# Side-chain replacements in a minibinder against a putative short-chain dehydrogenase

The starting design is a 66-residue minibinder that lays its first and third helices against a mostly helical patch of a putative short-chain dehydrogenase from Micrococcaceae. All structures and binding changes here are computed predictions, not experimental observations.

Target: MNNQVLIIGASRGLGLDLAKSFIQHGSAVIGVHSGASAPPSVEGMTWMECDLAESGGRRQTVESLDVIPSRIIFAAAFDPRSDHPASGERDGVTQSLLVNGAGGYDILRLLIEKSDSPLSIAVVGSEAIYTPDAGSAGYAAGKAALKVLTGALTDLCRTRGGAVFEVIFGALNSEQRREEFAAASVKYKVGIEELVSRTLARANPESRIRRFIEPSECARLVSCGFDLGDIANGASFRLDGGSGGAFR

Starting binder: NKFYVKNLDDDIMINFFMDQGFSRDEIKEALAMFRQAHPDPNELVDFLDFLDYMLDAAAEVKRRNQ

Predicted starting complex, target first:
């Protein structure tokens, strides 16, 4: 039985959290990391390196897979506010368009075209594409490009079988967020639950939930999308407490 | 709980508020606004009141810069 999941962008953040959740529920995970730093050692994971900004690397990564896992998560994200390109030659906006947009499209296309069987692919989108500001522009541009290019992937699946679907998550209770809230809680002697509730009430007033979304809840949504089969092709699933609004 | 203004740790607060979607510069400006409003380093301030202030101030700085 093929119980593998391929997670592109698995070395940190949501991708790593998803990897751990799928492993906890019995999957083996092949993780793809950029090579900017060593990936973590996680029982149940094997690693491949791919710099999504580089077309030769994308081809080589896909060619090295003897059997392509039928379930794939694209969770890679380059954010110019916090990330640095492997090369110092590209500005953050261009790097985001390459990694989040064109590179994401190309590696998923190559996987679909090489696979002998239909694939089920979750693409992690972003609500930032609807509310960009000067600081988020690079990140939002790359994710918007990915969203447009995902349409081409869904069209490809129409004749080849399988599905490509989008998942969009609200504010996550990531390990980094837990650490930052814990640091503030300890330093200033404030309970974490009250800190979370107050922060969300003020920073995210459109949300209908009073807590961060757990990574395991994100993994459950992705699993549901995988289980839907071909009817999921072209779907978009939003788990954000309603913060993205009714018309998005 | 309360804390003395002089004990405000900029690095912890910058990391905390960057996670809320503000840039480092926006947060630094909001911290400066807070200290200007609370010039006595020995003043005790309730942390949740400080949090509310910072979220409002950082959002205002972000609006000005757009």
């Amino acid at each position: 039985m093929n119980n593998q999941v391929l997670i592109i962008g698995a070395s940190r953040g949501l991708g790593l959290d998803l990897a751990k959740s799928f492993i906890q529920h019995g999957s083996a995970v092949i993780g793809v990391h950029s090579g900017a730093s060593a990936p973590p050692s996680v029982e149940g994971m094997t690693w491949m390196e791919c710099d999504l900004a580089e077309s030769g690397g994308r081809r080589q990564t896909v060619e090295s897979l003897d059997v392509i896992p039928s379930r794939i998560i694209f969770a890679a994200a380059f954010d110019p506010r916090s990330d640095h390109p492997a090369s110092g030659e590209r500005d953050g906006v261009t790097q985001s368009l390459l990694v989040n947009g064109a590179g994401g499209y190309d590696i998923l296309r190559l996987l679909i075209e090489k696979s002998d069987s239909p694939l089920s692919i979750a693409v992690v989108g972003s609500e930032a594409i609807y509310t960009p500001d000067a600081g988020s522009a690079g990140y939002a541009a790359g994710k918007a490009a990915l969203k447009v290019l995902t349409g081409a992937l869904t069209d490809l699946c129409r004749t080849r079988g399988g599905a490509v679907f989008e998942v969009i998550f609200g504010a996550l209770n990531s390990e980094q967020r837990r650490e930052e809230f814990a640091a503030a809680s300890v330093k200033y002697k404030v309970g974490i639950e009250e800190l979370v509730s107050r922060t969300l009430a003020r920073a995210n007033p459109e949300s209908r939930i009073r807590r961060f979304i757990e990574p395991s809840e994100c993994a459950r949504l992705v699993s549901c999308g995988f289980d839907l089969g071909d009817i999921a092709n072209g779907a978009s699933f939003r788990l954000d407490g309603g913060s993205g609004g009714a018309f998005r | 709980n309360k804390f003395y203004v002089k004990n405000l740790d900029d690095d912890i607060m910058i990391n905390f508020f960057m996670d809320q979607g503000f840039s480092r510069d926006e947060i630094k400006e909001a911290l400066a606004m807070f200290r200007q409003a609370h010039p006595d380093p020995n003043e005790l301030v309730d942390f949740l009141d400080f949090l509310d202030y910072m979220l409002d101030a950082a959002a205002e700085v972000k609006r000005r810069n757009q």

Binder helix 1 sets I12, M13 and F16 against the target stretch from F181 to Y188. Helix 3 puts F47 and L48 beside target V190, while binder D52 and D56 pair with target arginines. Throughout, positions up to 66 are the binder's, and those above 100 are the target's. The incumbent is the best design so far.

## Q to N at position 20, F to Y at position 47

Q20 rests on target F181 and T199, and F47 on Y188 and V190. At first pass, the pair seems to hurt predicted binding. No reliable pose emerges; either the shorter amide or a buried hydroxyl could be responsible.

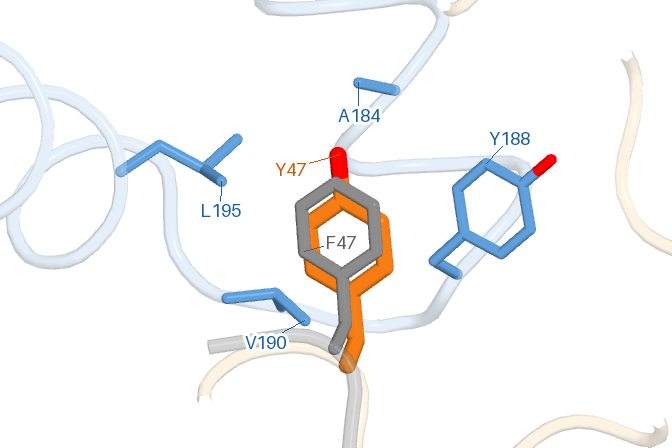
F to Y at position 47 near Y188, V190 and L195, with the old side chain gray, the new one orange and target residues blue. Here and below, any dashes link polar atoms that lie close in one sampled model; some don't hold up in repeat predictions, and the text doesn't count them.

## L to S at position 51

L51, in helix 3, leans on target R198. Against the incumbent, modelled binding is about equivalent. Serine only grazes L195 and T199, but binder F47 and L48 gain contact with L195, perhaps compensating. Leucine stays.

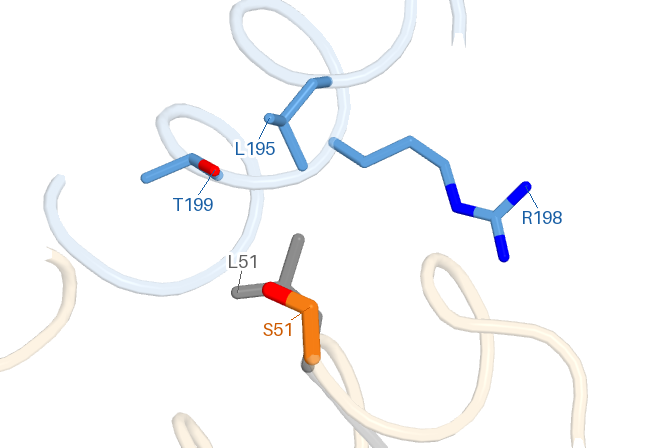
L to S at position 51, with target L195, R198 and T199.

## L to K at position 51, D to E at position 52

L51 touches target R198, and D52 forms salt bridges with R198 and R202. With both replacements, the complex is expected to be less stable. Its geometry is uncertain, but lysine beside arginine plausibly brings repulsion.

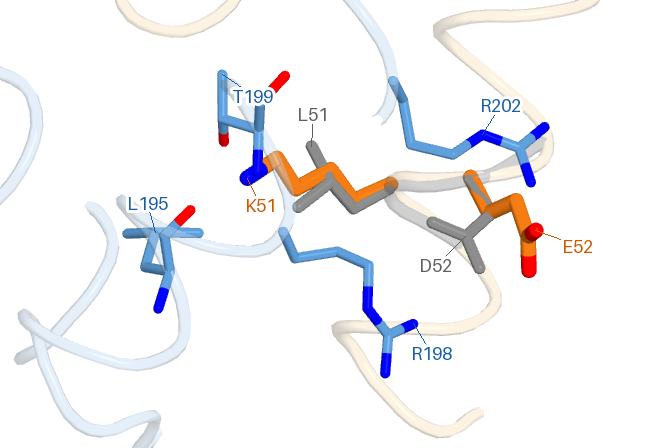
Both replacements, at positions 51 and 52, overlaid on the incumbent's pose near target R198 and R202.

## N to S at position 1, F to M at position 47

The terminal N1 hydrogen-bonds to the backbone of target K189, while F47 contacts Y188 and V190. This candidate is predicted to bind more weakly than the incumbent. It cannot be placed reliably, so blaming the lost ring is only a guess.

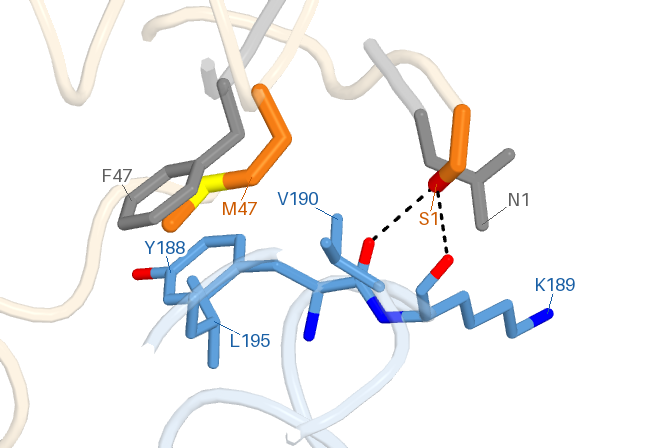
N to S at position 1 and F to M at position 47, with target Y188, K189 and V190.

## F to Y at position 3, F to L at position 47

F3, on the first strand, shares target Y188 with F47. On a quick look, computed binding suffers. The new contacts are unresolved, though either replacement could disturb aromatic packing around Y188.

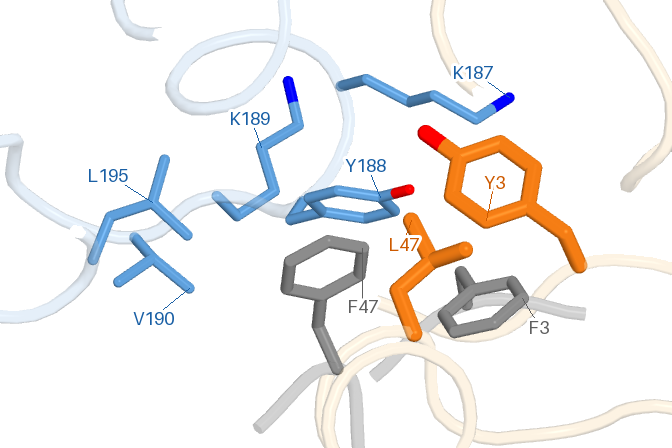
F to Y at position 3 and F to L at position 47, around target Y188 and V190.

## L to M at position 51

Leucine's partner here is target R198. Methionine versus the incumbent comes out roughly even in predicted affinity and is not kept. It also reaches T199, while binder N15 gains E180 and D19 loses its backbone hydrogen bond to R177. The position appears to tolerate different uncharged side chains.

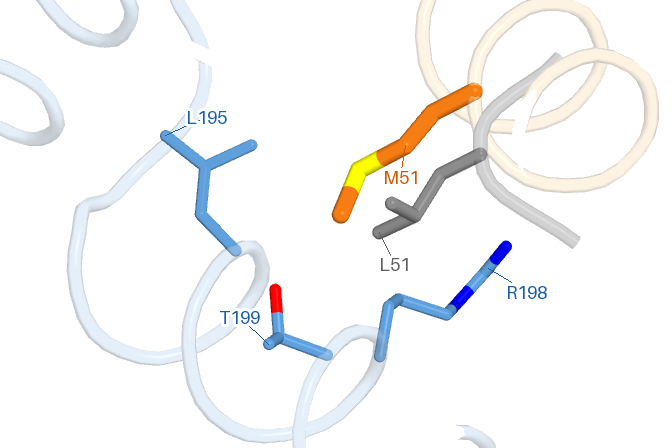
L to M at position 51, with target L195, R198 and T199.

## F to L at position 16, K to I at position 62

F16 lies against target F181, A184 and L195; K62, late in helix 3, brushes D133. Given both replacements, the modelled complex is about as stable as before, so the incumbent stands. L16 keeps only F181, I62 has no lasting contact, and binder N15 picks up E180. The contacts don't explain why the lost packing costs so little.

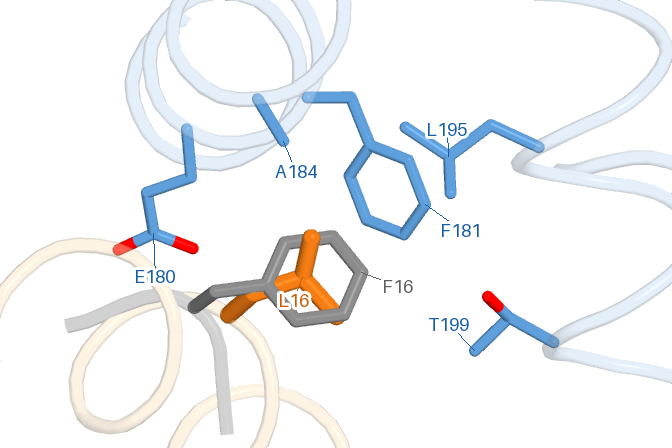
F to L at position 16, with target F181, A184 and L195.

## M to F at position 13, D to V at position 56

M13 touches target Y188, and D56 pairs with R202. Expect weaker binding than the incumbent's. With no trustworthy pose, crowding at Y188 and the missing carboxylate are both possible causes.

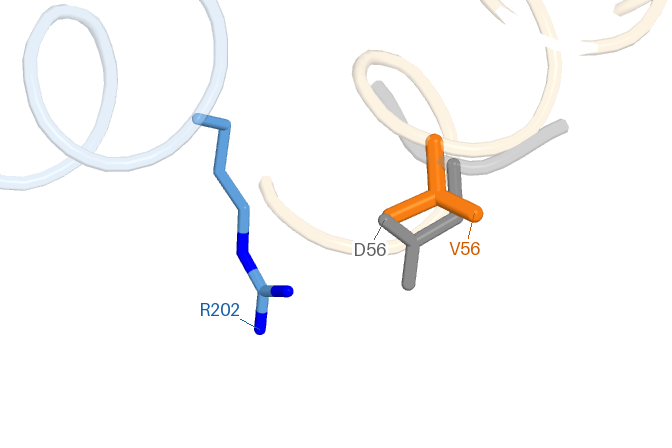
D to V at position 56, with target R202.

## Q to D at position 20, L to K at position 51

Q20 meets target F181 and T199, and L51 meets R198. A first read suggests a large loss of predicted binding. The placement is uncertain, but both replacements put charge where it may be partly cut off from water.

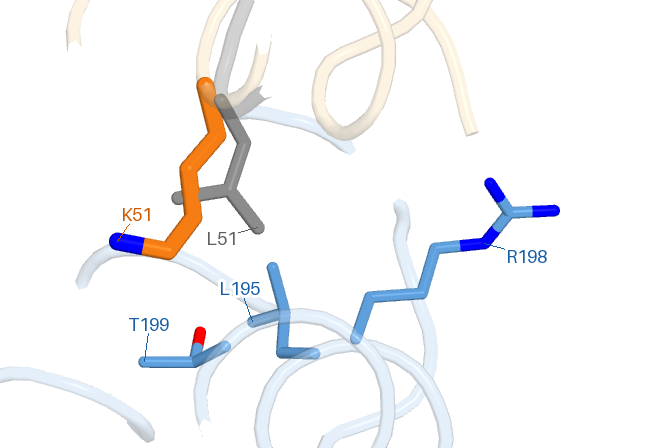
L to K at position 51, with target L195, R198 and T199.

## F to L at position 47, D to A at position 56

F47 covers target Y188 and V190, while D56 bridges to R202. Next to the incumbent, computed binding is far weaker. No dependable pose results; helix 3 may be losing a nonpolar and an ionic anchor together.

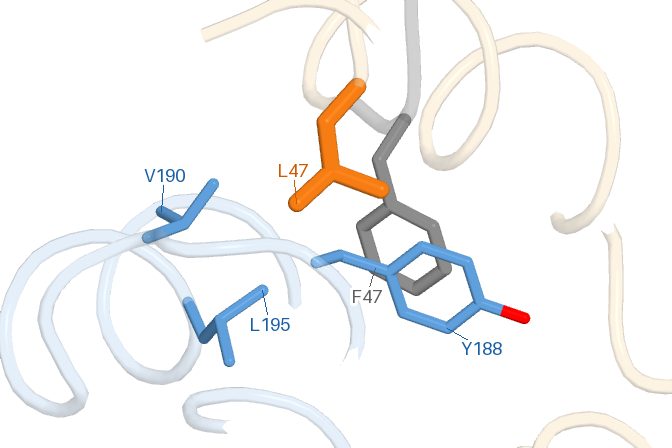
F to L at position 47, with target Y188, V190 and L195.

## N to S at position 1, L to W at position 48

N1 holds the backbone of target K189, and L48 touches V190, E194 and R198. If the binder takes both, the complex is predicted to be far more stable. This candidate becomes the incumbent.

W48 keeps leucine's partners and adds L195, while S1 hydrogen-bonds to the Y188 backbone. Binder F47 gains L195, F16 gains T199 and N7 makes a backbone hydrogen bond to K187, though D19 stops packing against E180. The broad indole probably fills this surface better, but neither replacement is tested alone.

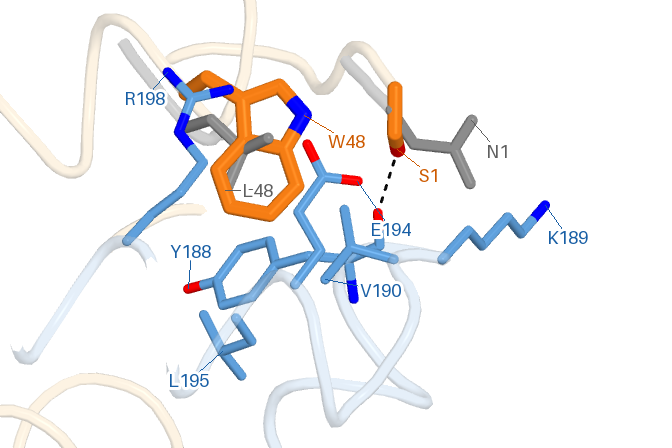
L to W at position 48 and N to S at position 1, with target Y188, V190, L195 and R198.

## F to H at position 16, D to K at position 19

F16 now contacts target F181, L195 and T199; D19, also in helix 1, pairs with R177 near E180. The candidate is expected to bind far more weakly than the incumbent. Its contacts are unclear, but histidine may be too polar here, and lysine could repel R177.

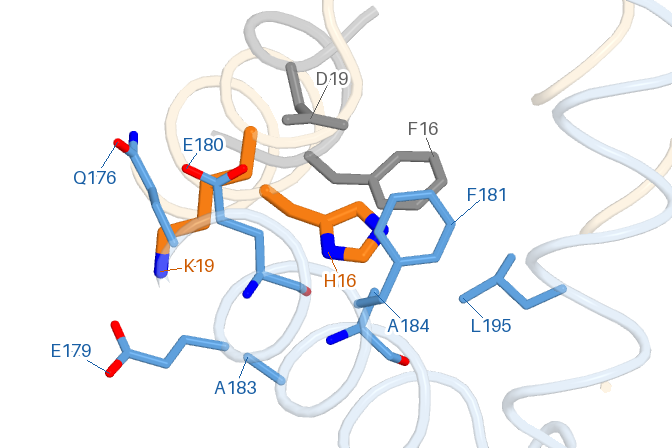
Both replacements, at positions 16 and 19, overlaid on the incumbent's pose near target E180, F181 and L195.

## S to W at position 1, D to H at position 19

S1 bonds to the backbone of target Y188, and D19 bridges to R177. In brief, predicted binding drops sharply. W1 lands elsewhere, on R177, F181, T199, L200, A203 and F212, with a hydrogen bond to E180. H19 has no stable partner and binder N7 releases K187, suggesting that the original arrangement is disrupted.

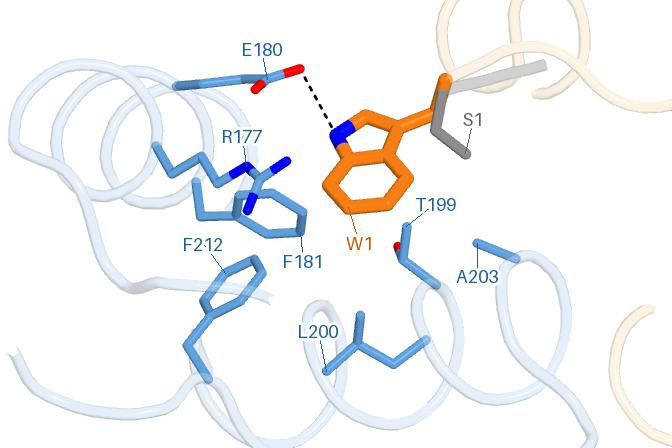
S to W at position 1, with the old binder overlaid on the new pose near target R177, F181 and F212.

## S to M at position 1, W to R at position 48

S1 sits at target Y188 and K189; W48 spans V190, E194, L195 and R198. Compared with the incumbent, modelled affinity is far lower. No pose is convincing, but arginine presumably sacrifices ring packing and could repel R198.

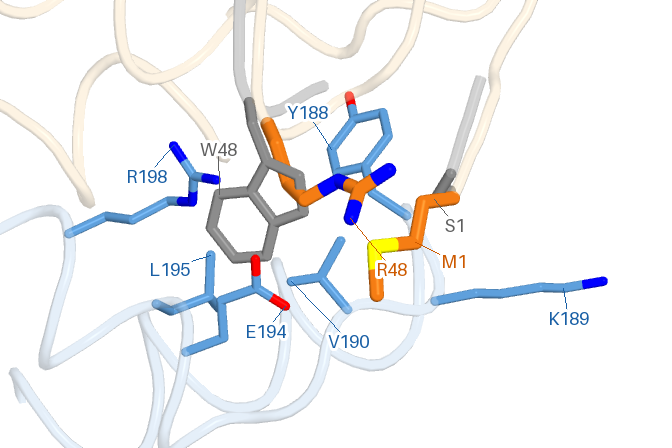
W to R at position 48 and S to M at position 1, with target K189, V190, E194 and R198.

## F to W at position 47

F47 nestles among target Y188, V190 and L195. Assuming this replacement alone, the predicted complex is far less stable. Although the new contacts are unknown, the site probably cannot accommodate the larger ring.

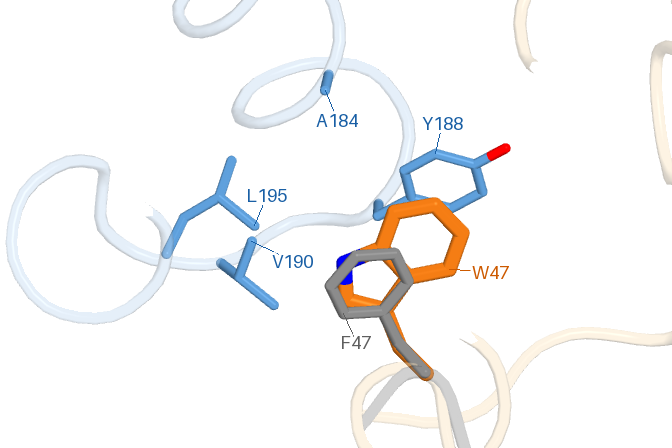
F to W at position 47, overlaid on the incumbent's pose near target Y188, V190 and L195.

## N to M at position 7, F to D at position 16

Loop residue N7 makes a backbone hydrogen bond to target K187, and F16 touches F181, L195 and T199. This candidate should, by prediction, bind much more weakly than the incumbent. It finds no settled pose; burying aspartate against nonpolar residues is a likely cost.

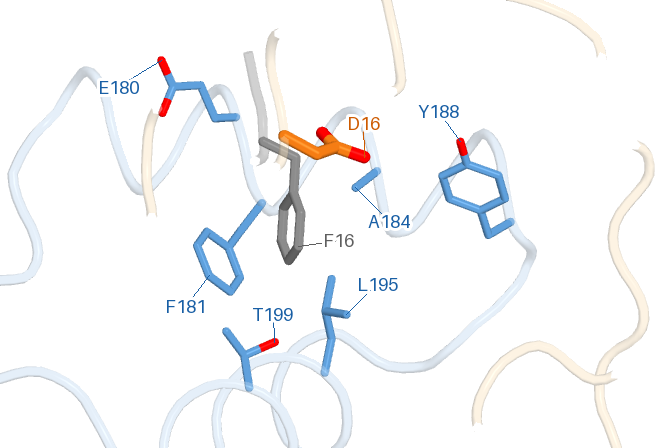
F to D at position 16, overlaid on the incumbent's pose near target F181, L195 and T199.

## N to P at position 15, L to E at position 55

N15, in helix 1, touches target E180; L55, in helix 3, touches T199 and R202. At a glance, the pair helps computed binding, and both replacements carry forward. P15 retains E180, and E55 forms a salt bridge with R202. Binder D19 regains E180, while N7 loses K187, F16 loses T199 and D52 stops packing against R202. The new charge pair may outweigh those losses, though proline's share cannot be separated.

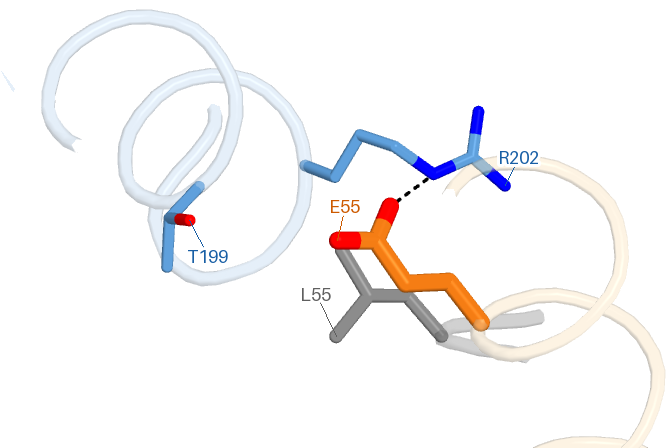
L to E at position 55, with target T199 and R202.

## E to F at position 55

E55 lies against target R202 and pairs with its charge. Versus the incumbent, predicted binding is stronger, so phenylalanine is kept. F55 contacts T199, R202 and A203. Binder F16 regains T199, L51 meets R198, and D52 adds a backbone hydrogen bond to R202. Broader packing apparently outweighs this salt bridge, perhaps because D52 and D56 already pair with that arginine.

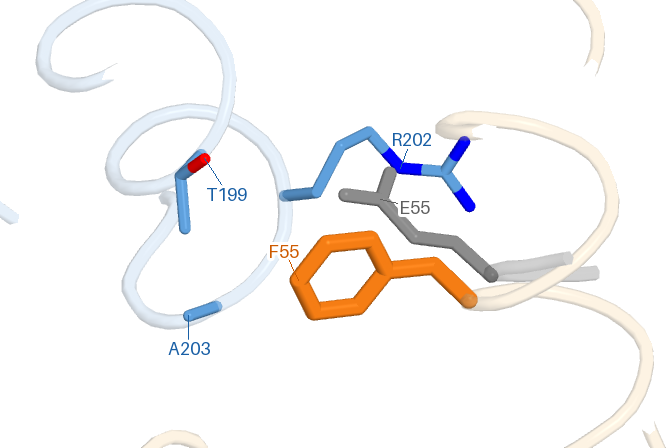
E to F at position 55, with target T199, R202 and A203.

## What the predictions favor

The best design carries S1, P15, W48 and F55, and is predicted to bind far better than the start.

Final binder: SKFYVKNLDDDIMIPFFMDQGFSRDEIKEALAMFRQAHPDPNELVDFWDFLDYMFDAAAEVKRRNQ

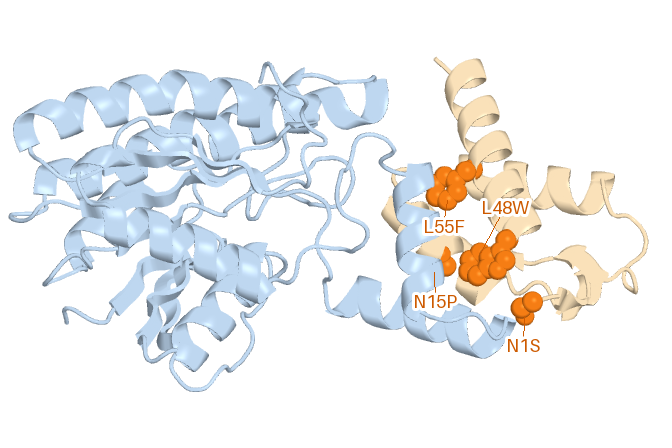
The final complex, with the target pale blue, the binder pale orange and side chains that differ from the start as orange spheres.

The predictions favor aromatic side chains along binder helix 3: phenylalanine at 47 against target Y188, V190 and L195, tryptophan at 48 reaching from V190 to R198, and phenylalanine at 55 over T199, R202 and A203. They also favor a nonpolar residue at 16 facing F181 and, on evidence from paired replacements only, keeping aspartates at 52 and 56 beside R202 and at 19 beside R177. Position 51 accepts leucine, methionine or serine.

The clearest thing to avoid is tryptophan at 47, and every other candidate altering that phenylalanine also fares worse. With less certainty, the predictions disfavor polar side chains at 16, shorter ones at 20, and positive charge at 48 or 51 beside target R198.